# A Minibinder Against a DUF1835 Domain-Containing Protein

The target is a DUF1835 domain-containing protein from Cytophagales. Every structure and every binding effect described here was computed; none was measured at the bench.

Target sequence: MTIHVLTGDALLSNFPEGKLEGNIAISRECLIEGPVDAGNLKDFWDQREAYLSATYPESEINYQDDVVFEFEKLNDLKQGDEINLWFEHDLFCQVNLWFTLSLLNGKGVTVYRVYPVIDDPDELWDGFGPMSPEELLKCYQQKILLSPEDIQLGKELWQAYTSANNTALEKLSATPSKAFPYLEEVCKAQIERPARPEKALKEIIKSGNPSFEEVFIEFCEREGIYGFGDAQVQKIYDQLMK

Starting binder sequence: MKKKVHVLQVVYLPKNSNEFKVLEFTALSKEELIKVFKLAREYLLEEKPVPFEFNYSKRPVRE

Co-folded model of the target and the binder:
Amino acid sequence: MTIHVLTGDALLSNFPEGKLEGNIAISRECLIEGPVDAGNLKDFWDQREAYLSATYPESEINYQDDVVFEFEKLNDLKQGDEINLWFEHDLFCQVNLWFTLSLLNGKGVTVYRVYPVIDDPDELWDGFGPMSPEELLKCYQQKILLSPEDIQLGKELWQAYTSANNTALEKLSATPSKAFPYLEEVCKAQIERPARPEKALKEIIKSGNPSFEEVFIEFCEREGIYGFGDAQVQKIYDQLMK
Amino acid sequence: MKKKVHVLQVVYLPKNSNEFKVLEFTALSKEELIKVFKLAREYLLEEKPVPFEFNYSKRPVRE
């Protein structure tokens, strides 16, 4: 069996269906925000559901059906099966990737990472979003096979993240791995939170009374490494504007 | 030097639906994209984007 794990529904909308075999699972989580320190997976899902419903009360998301069900597709993987992890380079995607790797319970599955192959360094944090189905196929052709050490690194990164252990995160970030090509940069961006994104937003807001939409686009250009969507930027913006 | 379009992708879950929808907006400049974004947010006021993604990126113009 082959599973493709996709970072979000936008990637699904451009996915080259009919040219790649396998089942689809969609990573619908924003683990970059809110509590992640529950001691087991059942309590973790409850913790996340409570956080998201309180933080985004107008959202019609059914956490069990829309999020948990997608991740539980990985439970069908057996020894000899293949999983392809389509995750972008930004911190938002990296945190979700680390979590996803932590779910791989030594089932003996073959694990590949498919990441955006970016020619223009100014577009490094744009991810898969600008890519055509043909460009996505090229990224697939360049996929990276994860070693047992790479999978273990992902699990350890997740543990460091959930425990807020910045010393461990910094140490792990220096590990050379083709599966994590920008690991030092994204871990530094995490360690520098919340000050780094707040400083950038304060500077943007101060420069000429911008609308939120102007602030969001400018933030994405300045601090694309975070991979924040408008929901994450809006939350910080609202706090700063109080 | 390649000319680029600015791209926004909006993922949302319509009210009383179990199907996530994706909209893509493009413009030839950042300023034009911001105007489109403002209109899109006004139009989608009741269909707030989900917190799981919302992309801003640049795409090469093909000739």

## 1. V5A and I34V

The first variant trimmed two aliphatic side chains in the binder: V5 on its first strand and I34 on its helix. It was predicted to bind about as well as the starting design, which stayed the baseline.

V5 made no steady contact with the target, and neither did A5. At the other site, I34 had packed against the target's E214, and V34 reached both E213 and E214. Valine is only slightly smaller than isoleucine and just as greasy, which probably explains why so little changed.

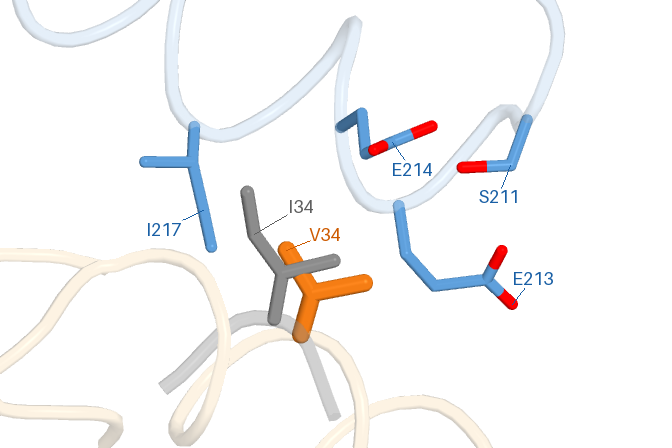
Close-up of the I34V replacement near target residues S211, E213, E214 and I217, with the old side chain in gray, the new one in orange and the target in blue. Dashes in these pictures mark polar contacts in a single prediction; the text goes by what most predictions agree on, which may be fewer bonds.

## 2. E46A and S57N

Next came E46A, near the end of the binder's helix, and S57N, on its third strand. The modelled interface neither improved nor deteriorated, so the baseline was kept.

Position 46 had no steady contact with the target before or after. S57 lay against the target's D126 and P130, and N57 kept both neighbors. Asparagine is larger than serine but also polar and uncharged, so the site plausibly saw much the same chemistry.

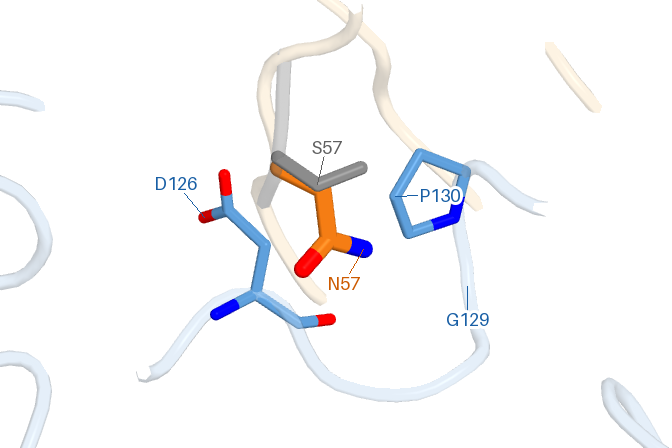
Close-up of the S57N replacement beside target residues D126, G129 and P130.

## 3. V22R, V50I, E53H and F54K

This variant changed V22 on the second strand and three residues on the third: V50, E53 and F54. Its predicted affinity was essentially unchanged, and the baseline stood.

V22 had packed on the target's D9, A10 and S13, whereas R22 kept only A10. I50 still met I61, as V50 had, and H53 made only marginal contacts. The largest change was at position 54. F54 had packed on D230; K54 instead formed salt bridges with E88 and D90. Those new charge pairs may have been offset by the contacts lost at position 22, though the four replacements cannot be separated.

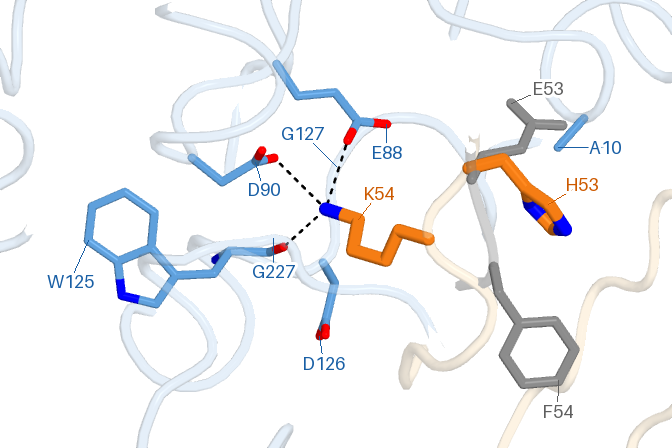
Close-up of the F54K and E53H replacements, with target residues including A10, E88, D90, W125 and G227.

## 4. K38Q and F52T

Here the binder's helix received K38Q and its third strand F52T. No meaningful change in binding was predicted, and the variant was not carried forward.

K38 had packed on the target's E213. Q38 stayed there and added a hydrogen bond to S211. F52 had packed on R28, a contact that T52 gave up for a marginal one with D230. Glutamine is polar and nearly as long as lysine, which may be why position 38 tolerated losing its charge.

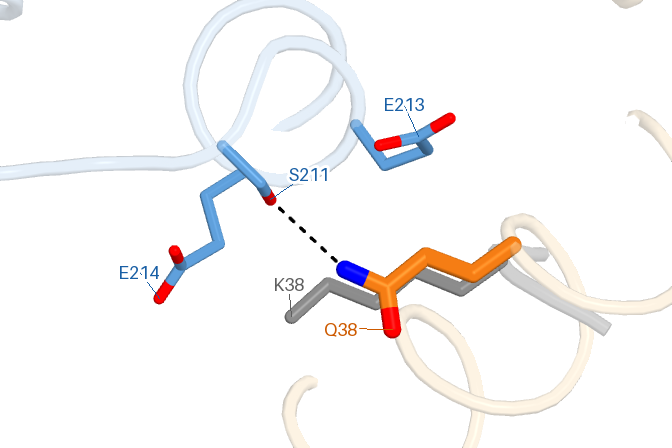
Close-up of the K38Q replacement near target residues S211, E213 and E214.

## 5. F52L and R59G

Both replacements fell on the binder's third strand: F52L in its middle and R59G toward its end. This variant was predicted to bind more tightly, and it became the new baseline.

The two sites do not themselves explain the gain. L52 lost the packing of F52 on the target's R28, and G59 kept only slight contact with P130, where R59 had packed. The improvements appeared elsewhere: V7 packed on P130, Y56 added F216 to its contacts, and the K58 side chain hydrogen-bonded to the backbone of D122. Perhaps the smaller side chains let the binder settle differently, but neither replacement was tested alone.

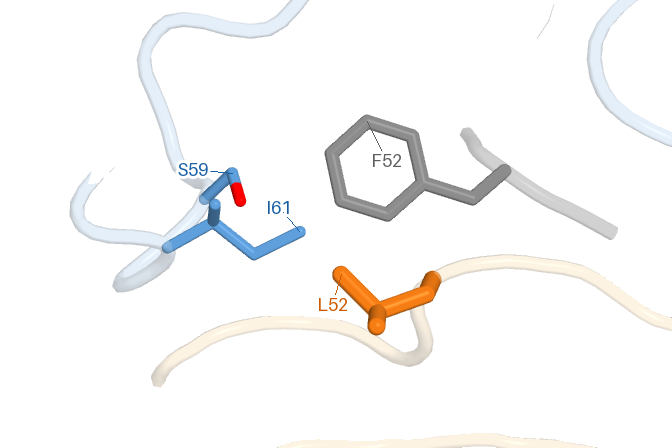
Close-up of the F52L replacement near target residues S59 and I61, with the old binder laid onto the new pose.

## 6. E24W, R41M, K48R and Y56F

Four sites changed together: E24 on the second strand, R41 on the helix, K48 in a loop and Y56 on the third strand. The variant was predicted to bind more weakly, and the baseline was retained.

W24 gained packing on the target's N14 and a hydrogen bond to S13. Against that, M41 lost the salt bridge of R41 with E213 and its hydrogen bond to Q234. F56 kept the packing of Y56 on F216, I217, C220 and E221 but not its hydrogen bond to E221. K48 had made only slight contact with E58, and R48 made none that held. The lost polar contacts probably outweighed the tryptophan's gains, but their shares are unknown.

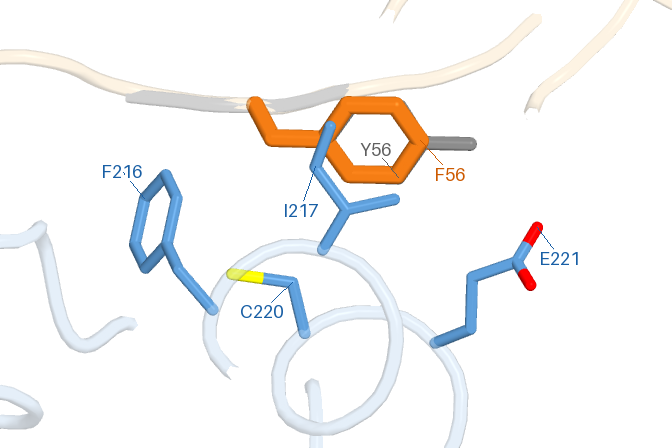
Close-up of the Y56F replacement against target residues F216, I217, C220 and E221.

## 7. F20Y and K38V

F20Y altered a loop residue of the binder, and K38V returned to the helix position tried earlier as glutamine. Predicted binding held level, so this variant was set aside.

F20 sat among the target's D9, R28, I61 and D66. Y20 kept all four contacts and added a hydrogen bond to D66, yet brought no predicted gain. V38 still packed on E213, as K38 had. Tyrosine preserves the aromatic ring, which likely accounts for the retained packing.

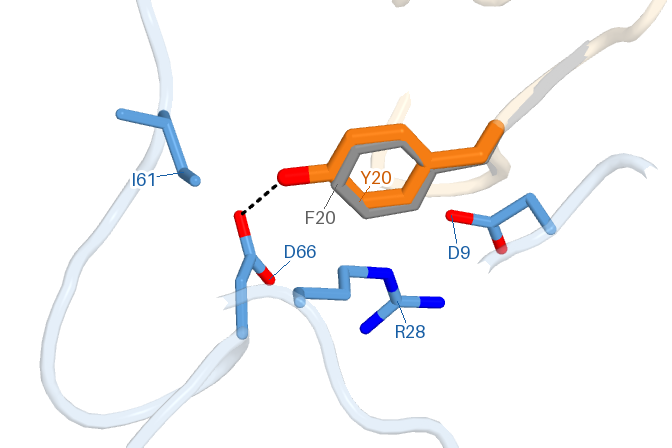
Close-up of the F20Y replacement among target residues D9, R28, I61 and D66.

## 8. E53D and S57P

Two third-strand residues were replaced: E53 by a shorter acid and S57 by proline. Together they were expected to hurt binding badly, and the baseline was left unchanged.

The binder shifted on the target. D53 made only slight contacts, P57 lost the packing of S57 on D126, and the backbone hydrogen bond between F54 and D230 disappeared. So did the salt bridges of K4 with D120 and E123, far from both replacements in sequence. Proline is rigid and lacks a backbone NH, so it may have disturbed the strand; asparagine at 57 had caused no such loss.

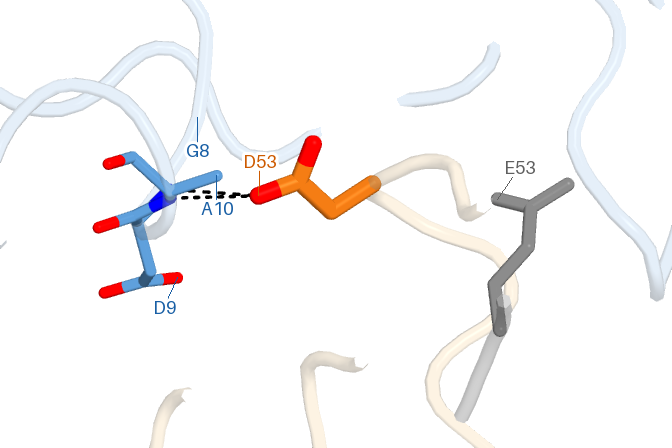
Close-up of the E53D replacement near target residues G8, D9 and A10, with the old binder laid onto the new pose.

## 9. K4Q, L13R, P49L and S57Y

This variant combined K4Q in a loop, L13R on the first strand, P49L in a loop and S57Y on the third strand. It was predicted to be on a par with the baseline, which it did not replace.

Q4 lost the salt bridges of K4 with the target's D120 and E123, although the neighboring K2 now paired with E123. L13 had packed on E60 and I61; R13 formed a salt bridge with D66 and hydrogen-bonded to the backbone of E60. L49 made no steady contact. Y57 kept D126 and added G129 and P130, while the side chain of Q9 lost its hydrogen bond to the backbone of G129. New charge pairs probably compensated for lost ones.

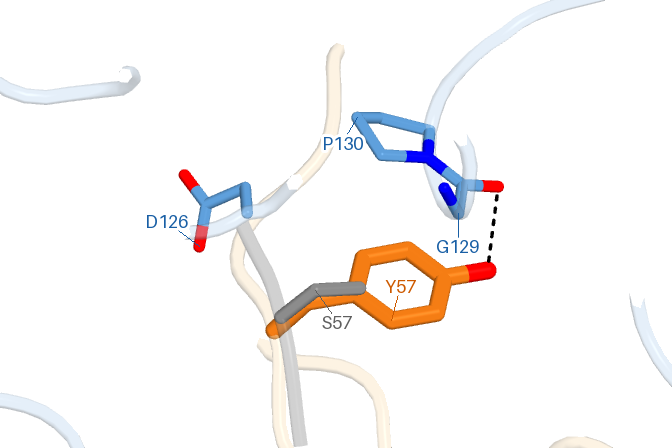
Close-up of the S57Y replacement beside target residues D126, G129 and P130.

## 10. F54W, Y56I, K58Q and R62Q

Three replacements fell on the third strand, at F54, Y56 and K58, and the fourth on R62 in the loop that follows. The modelled interface deteriorated sharply, and the baseline remained in place.

W54 lost both the packing of F54 on the target's D230 and its backbone hydrogen bonds there. I56 kept F216 but lost I217, C220 and E221. Q58 gave up salt bridges with D126 and E221, and Q62 gave up one with E135. Removing two positive charges from an acidic surface probably contributed, alongside the loss of the tyrosine.

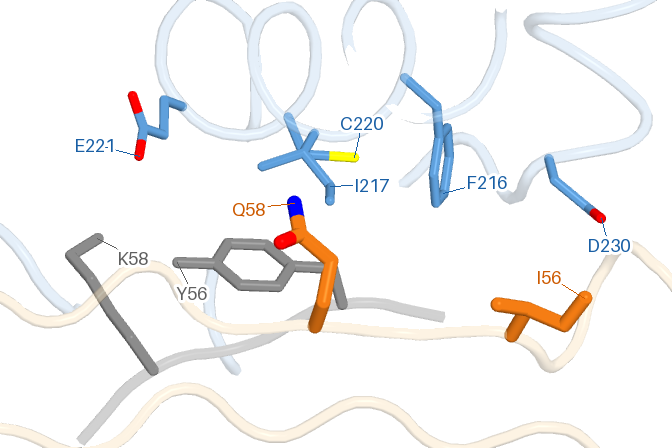
Close-up of the K58Q and Y56I replacements near target residues F216, I217, C220, E221 and D230, with the old binder laid onto the new pose.

## 11. E24L and Y56F

E24L on the second strand was paired with Y56F on the third. Weaker binding was predicted, and the baseline carried on.

E24 had only grazed the target's N14 and G129, and L24 made no steady contact. F56 again kept the packing of Y56 but lost its hydrogen bond to E221, and K58 lost its salt bridge with E221 as well. The missing hydroxyl is a plausible cause. Still, both variants with Y56F also replaced E24 with a hydrophobic residue, so the effect is not isolated.

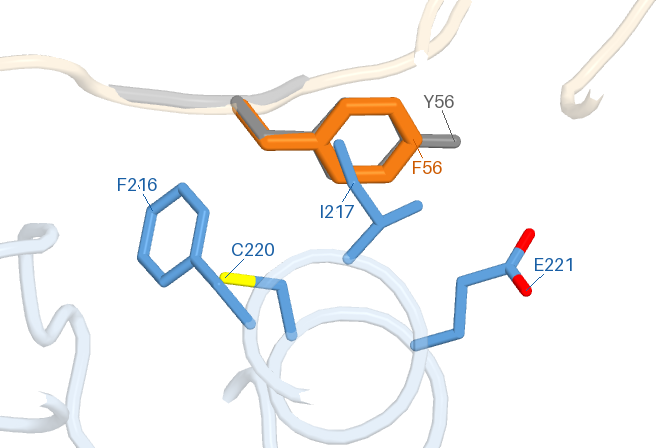
Close-up of the Y56F replacement, made here with E24L, against target residues F216, I217, C220 and E221.

## 12. K30W and F54R

K30W placed a large aromatic on the binder's helix, and F54R put a positive charge on its third strand. Binding was predicted to be far weaker, so the variant was dropped.

K30 had packed on the target's I217 and E221 and formed a salt bridge with E218; W30 held no steady contact. R54 moved to D126, losing the packing and backbone hydrogen bonds of F54 at D230. The binder also shifted, and F20 lost I61. Tryptophan cannot replace lysine's charge beside these acids, which may explain part of the drop.

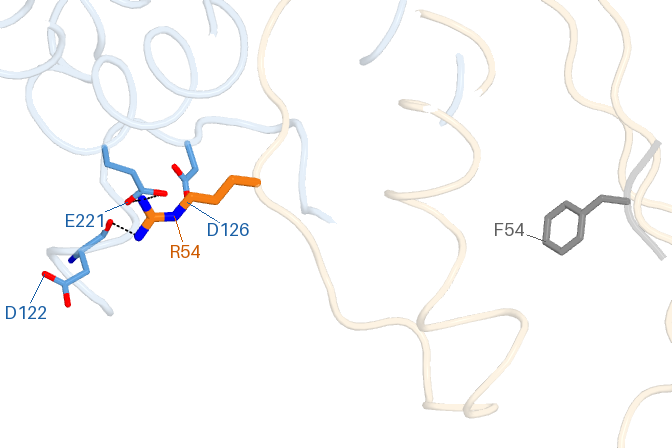
Close-up of the F54R replacement near target residues D122, D126 and E221, with the old binder laid onto the new pose.

## 13. Q9I, E53K, N55D and R62M

The replacements were Q9I on the first strand, E53K and N55D on the third, and R62M in the final loop. The variant was predicted to bind far more weakly, and the baseline was unchanged.

The model could not place this binder reliably, so its new contacts cannot be read. In the baseline, Q9 packed on the target's A10 and hydrogen-bonded to the backbone of G129, while R62 paired with E135. N55 made only slight contacts, and E53 lay near the like-charged D230. Methionine cannot keep the charge pairing of R62, one likely contributor among four.

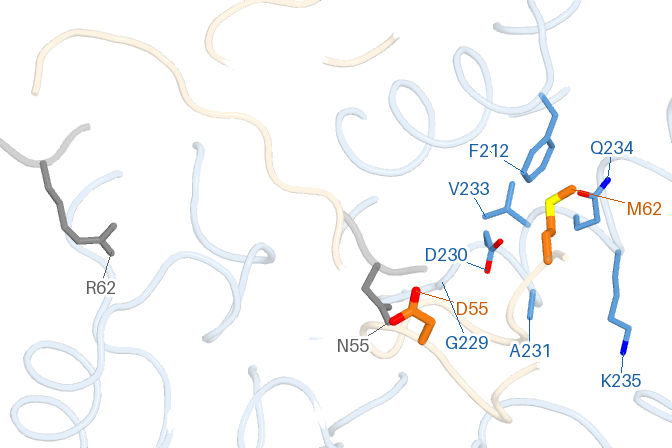
Close-up of the R62M and N55D replacements, with the variant laid onto the earlier design's pose, near target residues including F212, G229, D230 and Q234.

## 14. Q9A, L13V, F20H and F54M

Q9A and L13V changed the first strand, F20H a loop and F54M the third strand. A severe loss of binding was predicted, and the baseline stayed put.

Once more the binder had no dependable placement, leaving only the baseline contacts to reason from. Q9 met the target's A10 and G129, L13 met E60 and I61, F20 filled the space among D9, R28, I61 and D66, and F54 lay on D230. Histidine is smaller and more polar than phenylalanine, so F20H may have weakened that packing, whereas tyrosine had preserved it.

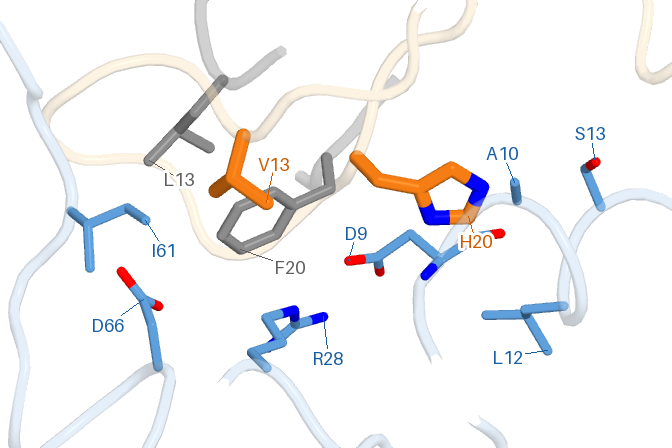
Close-up of the F20H and L13V replacements, with the variant laid onto the earlier design's pose, near target residues including D9, A10, R28, I61 and D66.

## 15. I34V, V50K, P51S and E53L

I34V reappeared on the helix, joined by V50K, P51S and E53L on the third strand. The variant was predicted to bind more tightly and was adopted as the baseline.

V34 packed on the target's E213 and E214, giving up I217. K50 packed on E60, and its backbone hydrogen-bonded to E60, where V50 had only brushed E58. S51 and L53 made slight contacts, and L53 removed a negative charge from beside D230. Lysine's positive charge suits the acidic surroundings of position 50, a possible source of the gain, though no salt bridge was modelled and the four replacements were not separated.

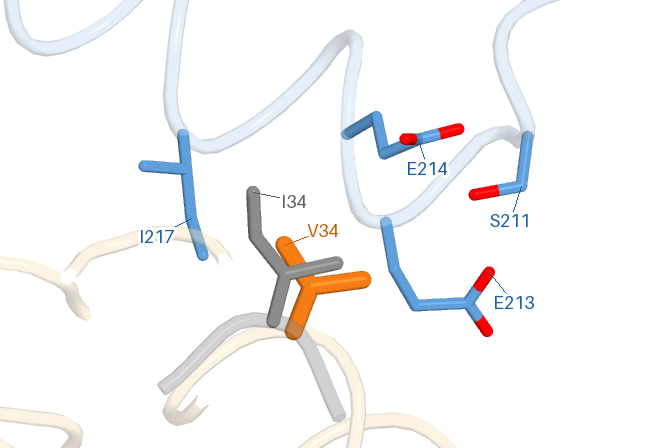
Close-up of the I34V replacement, made here with V50K, P51S and E53L, near target residues S211, E213, E214 and I217.

## The final design

This last variant was the best overall, with binding predicted to be far stronger than the starting design's. It carries I34V, V50K, P51S, F52L, E53L and R59G.

Final binder sequence: MKKKVHVLQVVYLPKNSNEFKVLEFTALSKEELVKVFKLAREYLLEEKPKSLLFNYSKGPVRE

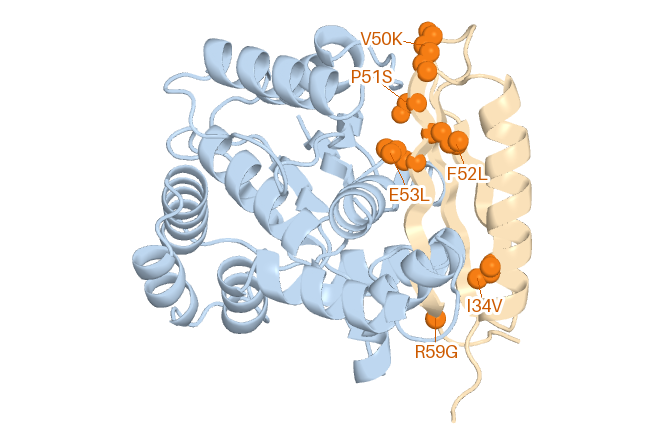
The whole final complex, with the target in pale blue, the binder in pale orange and the side chains that differ from the start shown as orange spheres.

## What this target wants from a binder

The predictions favor a binder that answers the target's many acids with positive charge. K30 faces E218 and E221, R41 faces E213, K58 faces D126 and E221, and R62 faces E135. Every variant that neutralized one of these was predicted to be weaker, though always with other replacements present. K4 looked less critical, since its loss was tolerated when K2 paired with E123.

Aromatic residues matter at particular places. Position 20 favors a phenylalanine or tyrosine ring, and histidine appeared only in a failed combination. Position 56 favors tyrosine, whose ring packs on F216, I217 and C220 while its hydrogen bond reaches E221. F54 is best kept: tryptophan, arginine and methionine all accompanied large losses, although lysine was tolerated in the starting design.

Q9 also merits keeping, because both variants that replaced it lost a reliable placement. Position 38 is forgiving, and position 57 accepted asparagine and tyrosine, but proline there coincided with a large loss. The gains came from F52L with R59G, and from I34V, V50K, P51S and E53L as a group, so they are best treated as sets until each replacement is tested alone.